# Tuning a minibinder against a putative kinase

The starting design is a 71-residue minibinder that lays its first two helices across a mostly helical surface of a putative kinase from *Allocatelliglobosispora scoriae*.

Target: MMMKRPKLFLTVGLPCTGKTTAARRIEVEEEALRLTKDEWVKALYGHENPTSASDVIEGRLIQIGLRALELGNNVVIDYGLWGRDERSALRQAAADRGAAVELLYFELTPAEQRTRRDRRQAEAPHTTWPMSDEELAGWAAAIEIPTRGELDGSEPVDDPPAGFATWDEWREYRWPPSVEG

Starting binder: SDDDDDDDEGLEILVRAILKDKNSEDGRAFGAFLFKVYIDFMLAGPKDPEEFEKVLEKAKEEFKKEIERRR

Co-folded model of the target and the binder:
């Protein structure tokens, strides 16, 4: 039996950028386990997100994905992954498991973001929260845009931030295993 | 720690159940249901991992019966 190297796909982008549409395409084309955070979390709690446990739940879904990789399955983690440290932790976790990684970045210009916000508000005014220009700018400023080397994999994974010996340790800080942390 | 190993056993059972039918509509619904069972059990605090395995197996059977009732 020939062993095929499993692949971890990471979709990166702000809300409403088409990243989940791409994640669904990858699910079909690569026969991947699709971990779209909002779908799995909403199945738990409907419209009420348990903010005190959200990082714990997100981390457990990541653990499911990483174990699926160890079992030889392709996986797509469709979380948004705005932070470079989040992406580095997952790139390292995949590499530790012998998996390849592909990042897919979905960006919009500020004008495109405003256009999509306005269209969503016009098309679903009772089911969407209005987003101000300030909120959109804040979200766009919060994302750490992937470099070309990050996207094509030529750039080595960063060292963990000061205070962390490994990316596994950082991942448990970012996504604690229990609500106590 | 040894407690983390117990959580890994429950996660292993969950992952293998999810992977058996990860790409069909029914399989994704079943996986999300089992994930909810796992999360609720995990958030209730430290418990015997053998208890979780029994809870998960019972939940699988109940889900199968519900699917068959809707045919």
């Amino acid at each position: 039996m020939m062993m095929k190297r499993p692949k971890l796909f990471l979709t990166v982008g702000l809300p409403c950028t088409g990243k989940t549409t791409a994640a669904r395409r990858i699910e079909v084309e690569e026969e991947a386990l699709r971990l779209t955070k909002d779908e799995w979390v909403k199945a738990l709690y409907g419209h009420e997100n348990p903010t005190s446990a959200s990082d714990v739940i997100e981390g457990r879904l990541i653990q499911i994905g990483l174990r699926a990789l160890e079992l030889g399955n392709n996986v797509v983690i469709d979380y948004g992954l705005w932070g470079r440290d989040e992406r580095s932790a997952l790139r390292q976790a995949a590499a530790d498991r012998g998996a390849a990684v592909e990042l897919l970045y979905f960006e919009l210009t500020p004008a495109e973001q405003r256009t999509r916000r306005d269209r969503r508000q016009a098309e679903a005014p009772h089911t969407t929260w209005p987003m101000s220009d300030e909120e959109l700018a804040g979200w766009a400023a919060a994302i750490e845009i992937p470099t070309r080397g990050e996207l094509d994999g030529s750039e080595p994974v960063d060292d963990p931030p000061a205070g962390f010996a490994t990316w596994d340790e950082w991942r448990e800080y970012r996504w604690p295993p229990s609500v106590e942390g | 720690s040894d407690d983390d190993d117990d959580d890994d056993e429950g996660l292993e059972i969950l992952v293998r159940a999810i992977l058996k039918d990860k790409n069909s509509e029914d399989g994704r619904a079943f996986g999300a249901f089992l994930f909810k069972v796992y999360i609720d059990f995990m958030l209730a605090g430290p418990k015997d991992p053998e208890e979780f395995e029994k809870v998960l197996e019972k939940a699988k059977e109940e889900f199968k019966k519900e699917i068959e009732r809707r045919r």

The binder's Val15, Ile18, Phe35 and Ile39 cover a hydrophobic patch around target Trp40, Leu44, Ile57 and Ile64, bordered by target Arg60 and Arg67. Between the binder's helices, loop residues Lys22 and Asn23 hydrogen-bond to the target's backbone.

Each trial mutates the parent, the best design so far. Residues belong to the binder unless marked as the target's. All structures and outcomes here are model predictions, untested by experiment.

## 1. What does Ile18Leu/Lys22Gln do?

Result: The variant is far less likely to bind, by the model, and has no reliable placement. In the parent, Ile18 meets target Trp40 and Ile64, while Lys22 hydrogen-bonds to the backbone of target Glu31. Either the altered branching or the lost charge could be responsible.

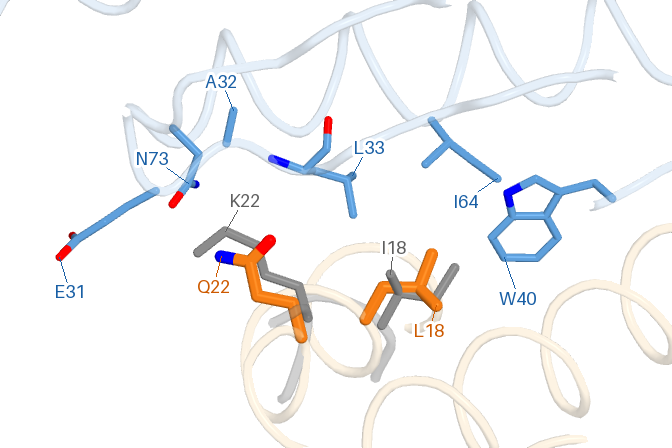
Lys22Gln and Ile18Leu, with old side chains gray, new ones orange, and target residues including Glu31, Trp40 and Ile64 blue. Here and below, any dashes link polar atoms that lie close in one sampled model; the text follows the consensus of the predictions, so the two can differ.

## 2. How does Phe30Leu/Met42Leu fare?

Result: The pair is predicted to stabilize the complex and is carried forward. In helix 2, Leu42 keeps methionine's contact with target Arg60 but leaves target Val56, and Phe35 now reaches that arginine too. Position 30 makes no steady target contact, so any contribution there is probably indirect.

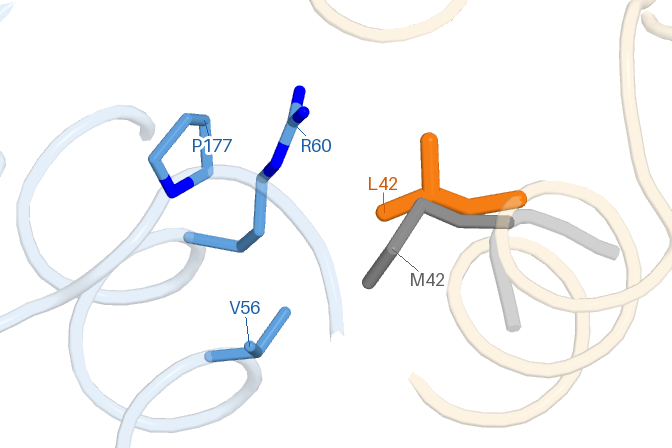
Met42Leu beside target Val56, Arg60 and Pro177.

## 3. What about Gly31Leu/Phe35Tyr?

Result: Strong destabilization is predicted, with no dependable pose. The parent's Phe35 nestles among target Trp40, Leu44, Leu61 and Ile64, where burying a hydroxyl could be costly. Leu31 also adds bulk where glycine only grazed target Trp40.

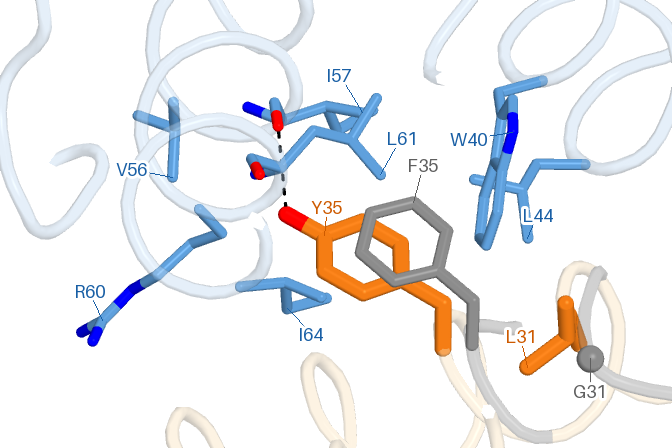
Phe35Tyr and Gly31Leu among target Trp40, Leu44, Leu61 and Ile64.

## 4. What follows from Glu12Asp/Leu19Phe?

Result: Binding becomes much less likely, by the model, which cannot settle on a pose. In helix 1, Glu12 formed a salt bridge with target Arg67, and Leu19 lay against target Ala68, Leu71 and Asn73. An aromatic ring may fit poorly there, though its effect is not isolated.

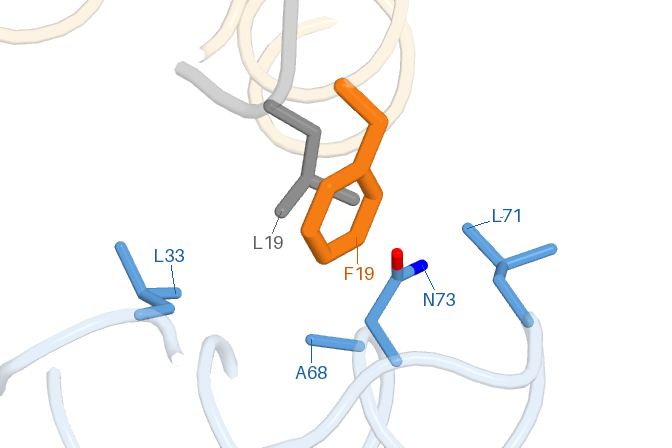
Leu19Phe near target Leu33, Ala68, Leu71 and Asn73.

## 5. What does Glu12Asp/Arg28Gln/Gly31Leu/Pro46Gly change?

Result: Predicted stability is about the same, so the parent stays. Asp12 keeps the bridge to target Arg67. Gln28 gives up a salt bridge to target Glu27, escapes the like charge of target Arg34, and joins Leu31 against target Trp40. Lys22 and Asn23 lose contacts, perhaps offsetting that packing, while position 46 stays off the interface. Tolerance of Asp12 and Leu31 here casts suspicion on Phe19 and Tyr35 earlier.

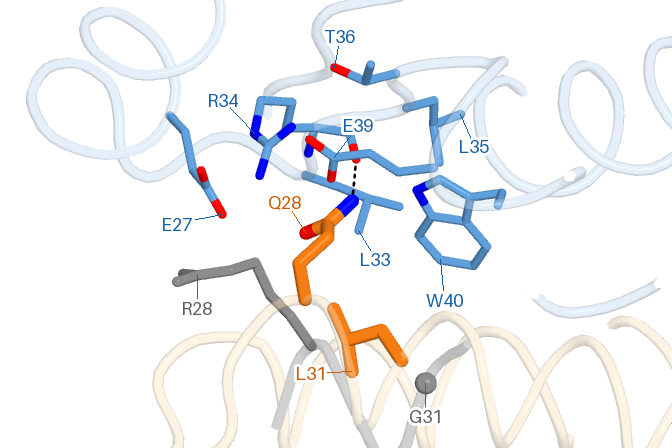
Arg28Gln and Gly31Leu with target Glu27, Arg34 and Trp40.

## 6. How does Arg28Asp/Gly31Ile compare?

Result: These mutations are predicted to destabilize the complex severely, leaving its arrangement uncertain. Asp28 may repel target Glu27, which arginine attracted, and β-branched isoleucine may sit awkwardly in the helix beside target Trp40.

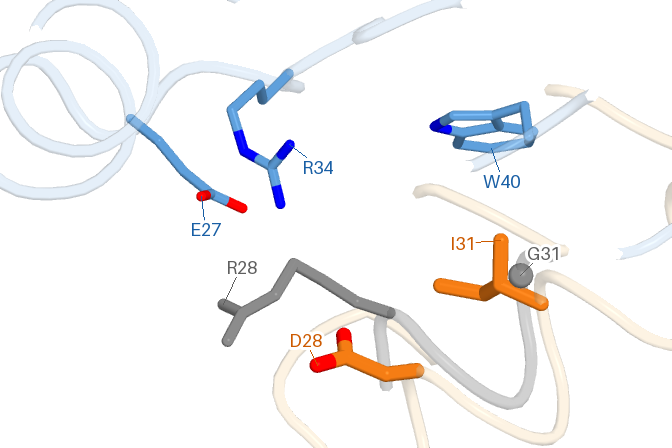
Arg28Asp and Gly31Ile near target Glu27, Arg34 and Trp40.

## 7. What happens with Leu19Ile/Arg28Lys?

Result: The variant is about as likely to bind, by the model, and is not kept. Lys28 preserves the positive charge and the bridge to target Glu27. Ile19 loses target Ala68 but still meets target Leu71 and Asn73, so the chemistry changes little.

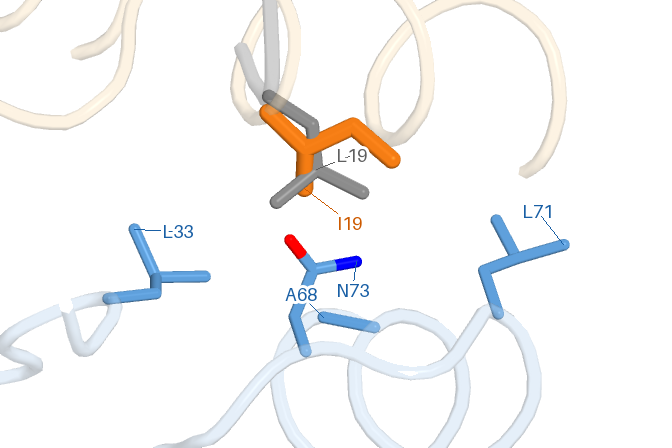
Leu19Ile beside target Ala68, Leu71 and Asn73.

## 8. What does Leu19Met/Ile39Leu do?

Result: The pair is predicted to destabilize the complex. Met19 trades target Ala68 and Leu71 for target Leu33. Leu39 retains target Arg60 but loses target Leu44 and Ile57, and the loop's hydrogen bonds to the target backbone disappear. These losses seem to outweigh new packing by Leu11 and Val15.

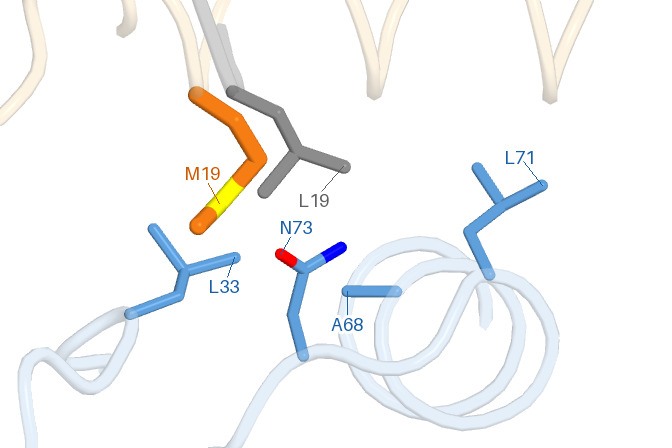
Leu19Met with target Leu33, Ala68, Leu71 and Asn73.

## 9. What about Leu11Val/Lys22Pro/Phe35Leu/Lys36Arg?

Result: By the model, this design is far less likely to bind, and no clear pose emerges. Leu11 and Phe35, which both touched target Ile64, shrink, and proline cannot supply lysine's hydrogen bond. Arg36 alters a neighbor of target Leu44. No single mutation can be blamed.

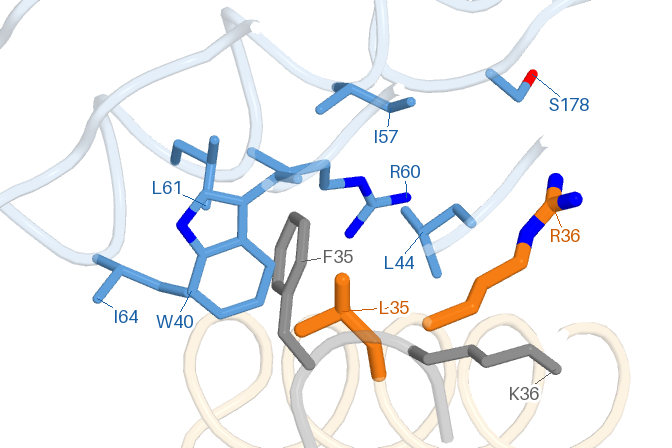
Phe35Leu and Lys36Arg near target Trp40, Leu44 and Ile64.

## 10. How does Val15Glu/Lys22Asn fare?

Result: A large destabilization is predicted, without a trustworthy placement. Val15 rested against target Ile64 and Arg67. Despite that nearby positive charge, glutamate may be too buried here, and asparagine may be too short to replace lysine.

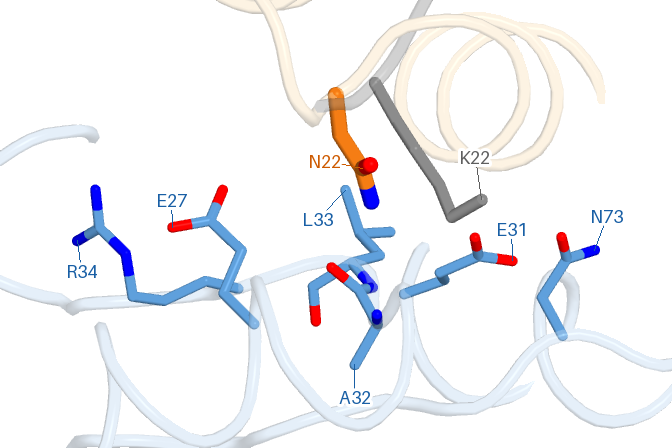
Lys22Asn, laid onto the parent's pose, near target Glu31, Ala32 and Leu33.

## 11. What comes of Asn23Phe/Lys36Asn?

Result: Binding is less likely, by the model. Phe23 loses the hydrogen bond to the backbone of target Ala32, and Lys22 loses its own to target Glu31. Asn36 gains bonds to the backbone of target Trp40 and Leu44, but Phe35 parts from that leucine. The new bonds apparently do not cover the losses.

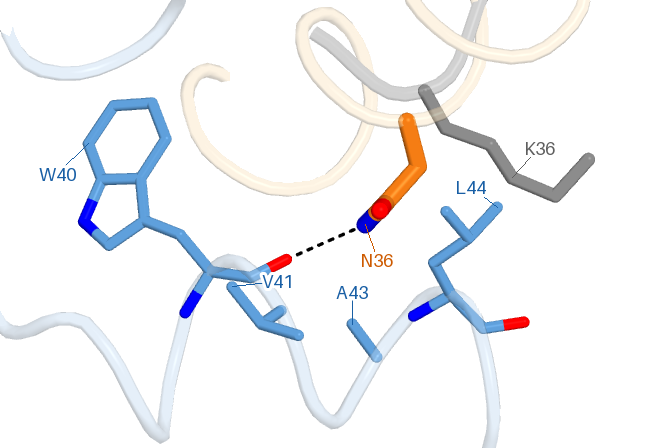
Lys36Asn beside target Trp40 and Leu44.

## 12. What does Lys22Arg/Ala32Asp change?

Result: The mutations are predicted to destabilize the complex greatly. Arg22 bonds to the backbone of target Glu31 and Ala32, but Asn23 loses its hydrogen bond and Phe35 loses target Ile57 and Arg60. The binder's Asp32, like alanine before it, only brushes target Trp40, yet a charge beside this hydrophobic patch may be unfavorable.

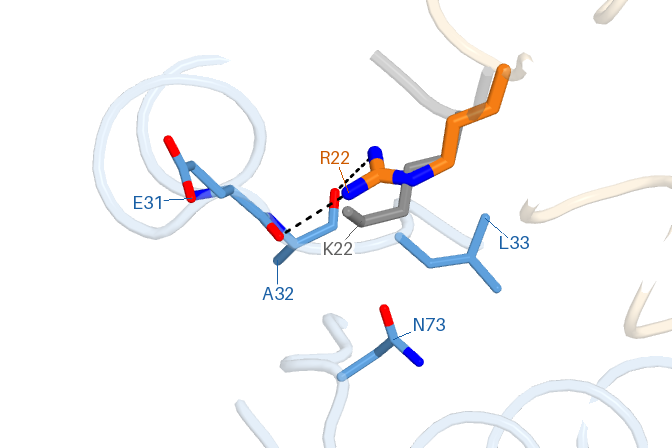
Lys22Arg with target Glu31, Ala32 and Leu33.

## 13. How does Glu12Asp/Lys60Ile compare?

Result: This variant is more likely to bind, by the model, and becomes the parent. The shorter Asp12 keeps the bridge to target Arg67, while Leu11 gains contact with that arginine and Val15 with target Ala68 and Leu71. Ile18, Leu19 and Asn23 lose contacts. Position 60, in helix 3, has no steady target contact before or after, so the contacts do not clearly explain the gain.

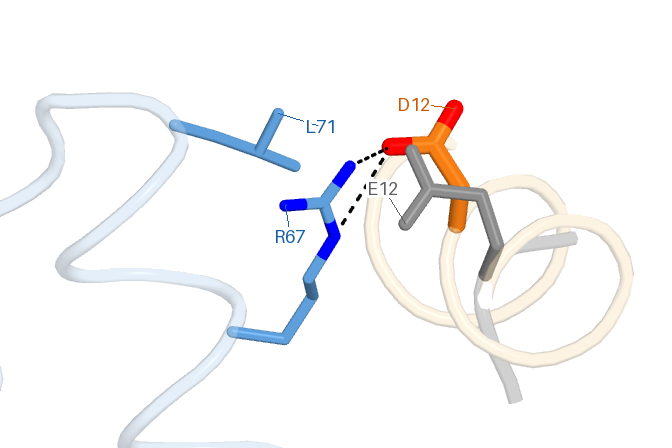
Glu12Asp beside target Arg67 and Leu71.

## 14. What happens with Lys22Tyr/Phe35Leu?

Result: The complex is predicted to be sharply destabilized. Tyr22 hydrogen-bonds to target Glu27 instead of the backbone of target Glu31. The smaller Leu35 no longer reaches target Leu44 or Ile57, probably underfilling the patch, and Tyr38 loses its hydrogen bond to target Arg60.

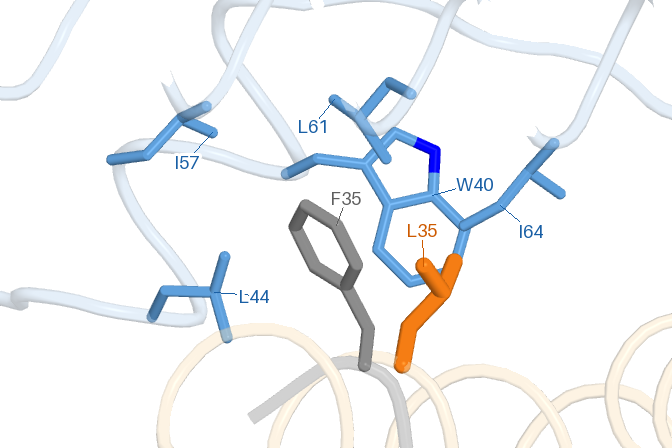
Phe35Leu among target Trp40, Leu44, Ile57, Leu61 and Ile64.

## 15. What does Asp7Glu/Ala32Pro/Leu43Phe/Pro46Gly do?

Result: The set is predicted to stabilize the complex and is kept. The longer Glu7 forms a salt bridge to target Arg60 that aspartate lacked. Pro32 rests against target Trp40, and Phe43 against target Val56 and Ile57, where their predecessors only skimmed the surface. Loop position 46 still makes no steady contact. Added charge pairing and hydrophobic coverage may both contribute.

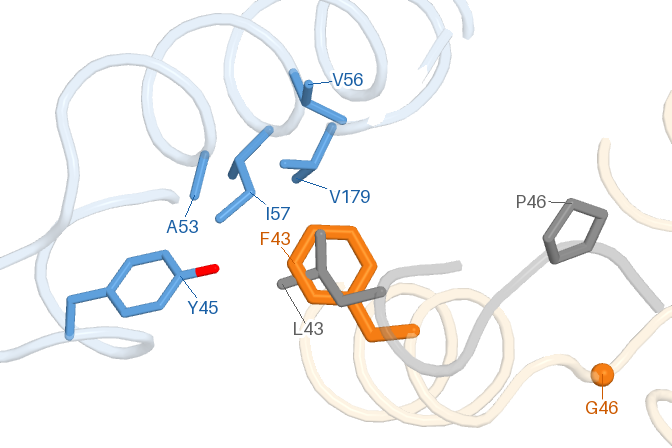
Leu43Phe and Pro46Gly with target Ala53, Val56 and Ile57.

## What this target wants

The best design comes from trial 15 and is far more likely to bind than the start, by the model. It carries Asp7Glu/Glu12Asp/Phe30Leu/Ala32Pro/Met42Leu/Leu43Phe/Pro46Gly/Lys60Ile.

Final binder: SDDDDDEDEGLDILVRAILKDKNSEDGRALGPFLFKVYIDFLFAGGKDPEEFEKVLEKAIEEFKKEIERRR

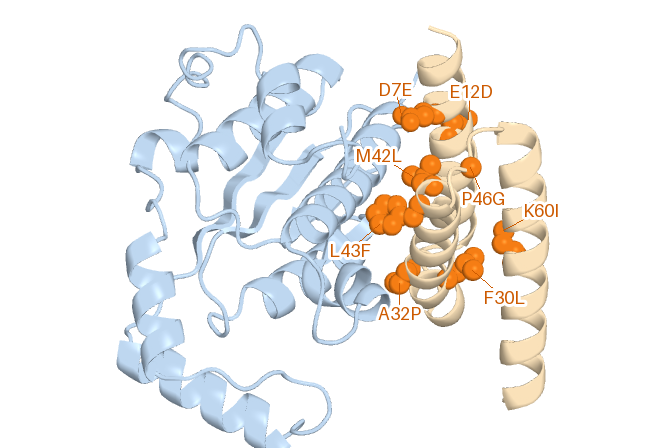
The final complex, with the target pale blue, the binder pale orange and mutated side chains as orange spheres.

Because mutations always came in groups, individual preferences are inferences. The predictions favor a hydrophobic face centered on Phe35, with aliphatic Leu11, Val15 and Ile18 around target Ile64, and leucine or isoleucine at 19. Pro32, Ile39 and Phe43 extend that face over target Trp40, Leu44, Val56 and Ile57. At the rim, they favor Glu7 and Tyr38 facing target Arg60, an acid at 12 facing target Arg67, and Lys22 reaching the backbone of target Glu31.

The predictions argue against acids at 15, 28 or 32 and an aromatic ring at 19. They also favor leaving Lys22 and Phe35 alone, since every variant replacing either was predicted to be much less likely to bind.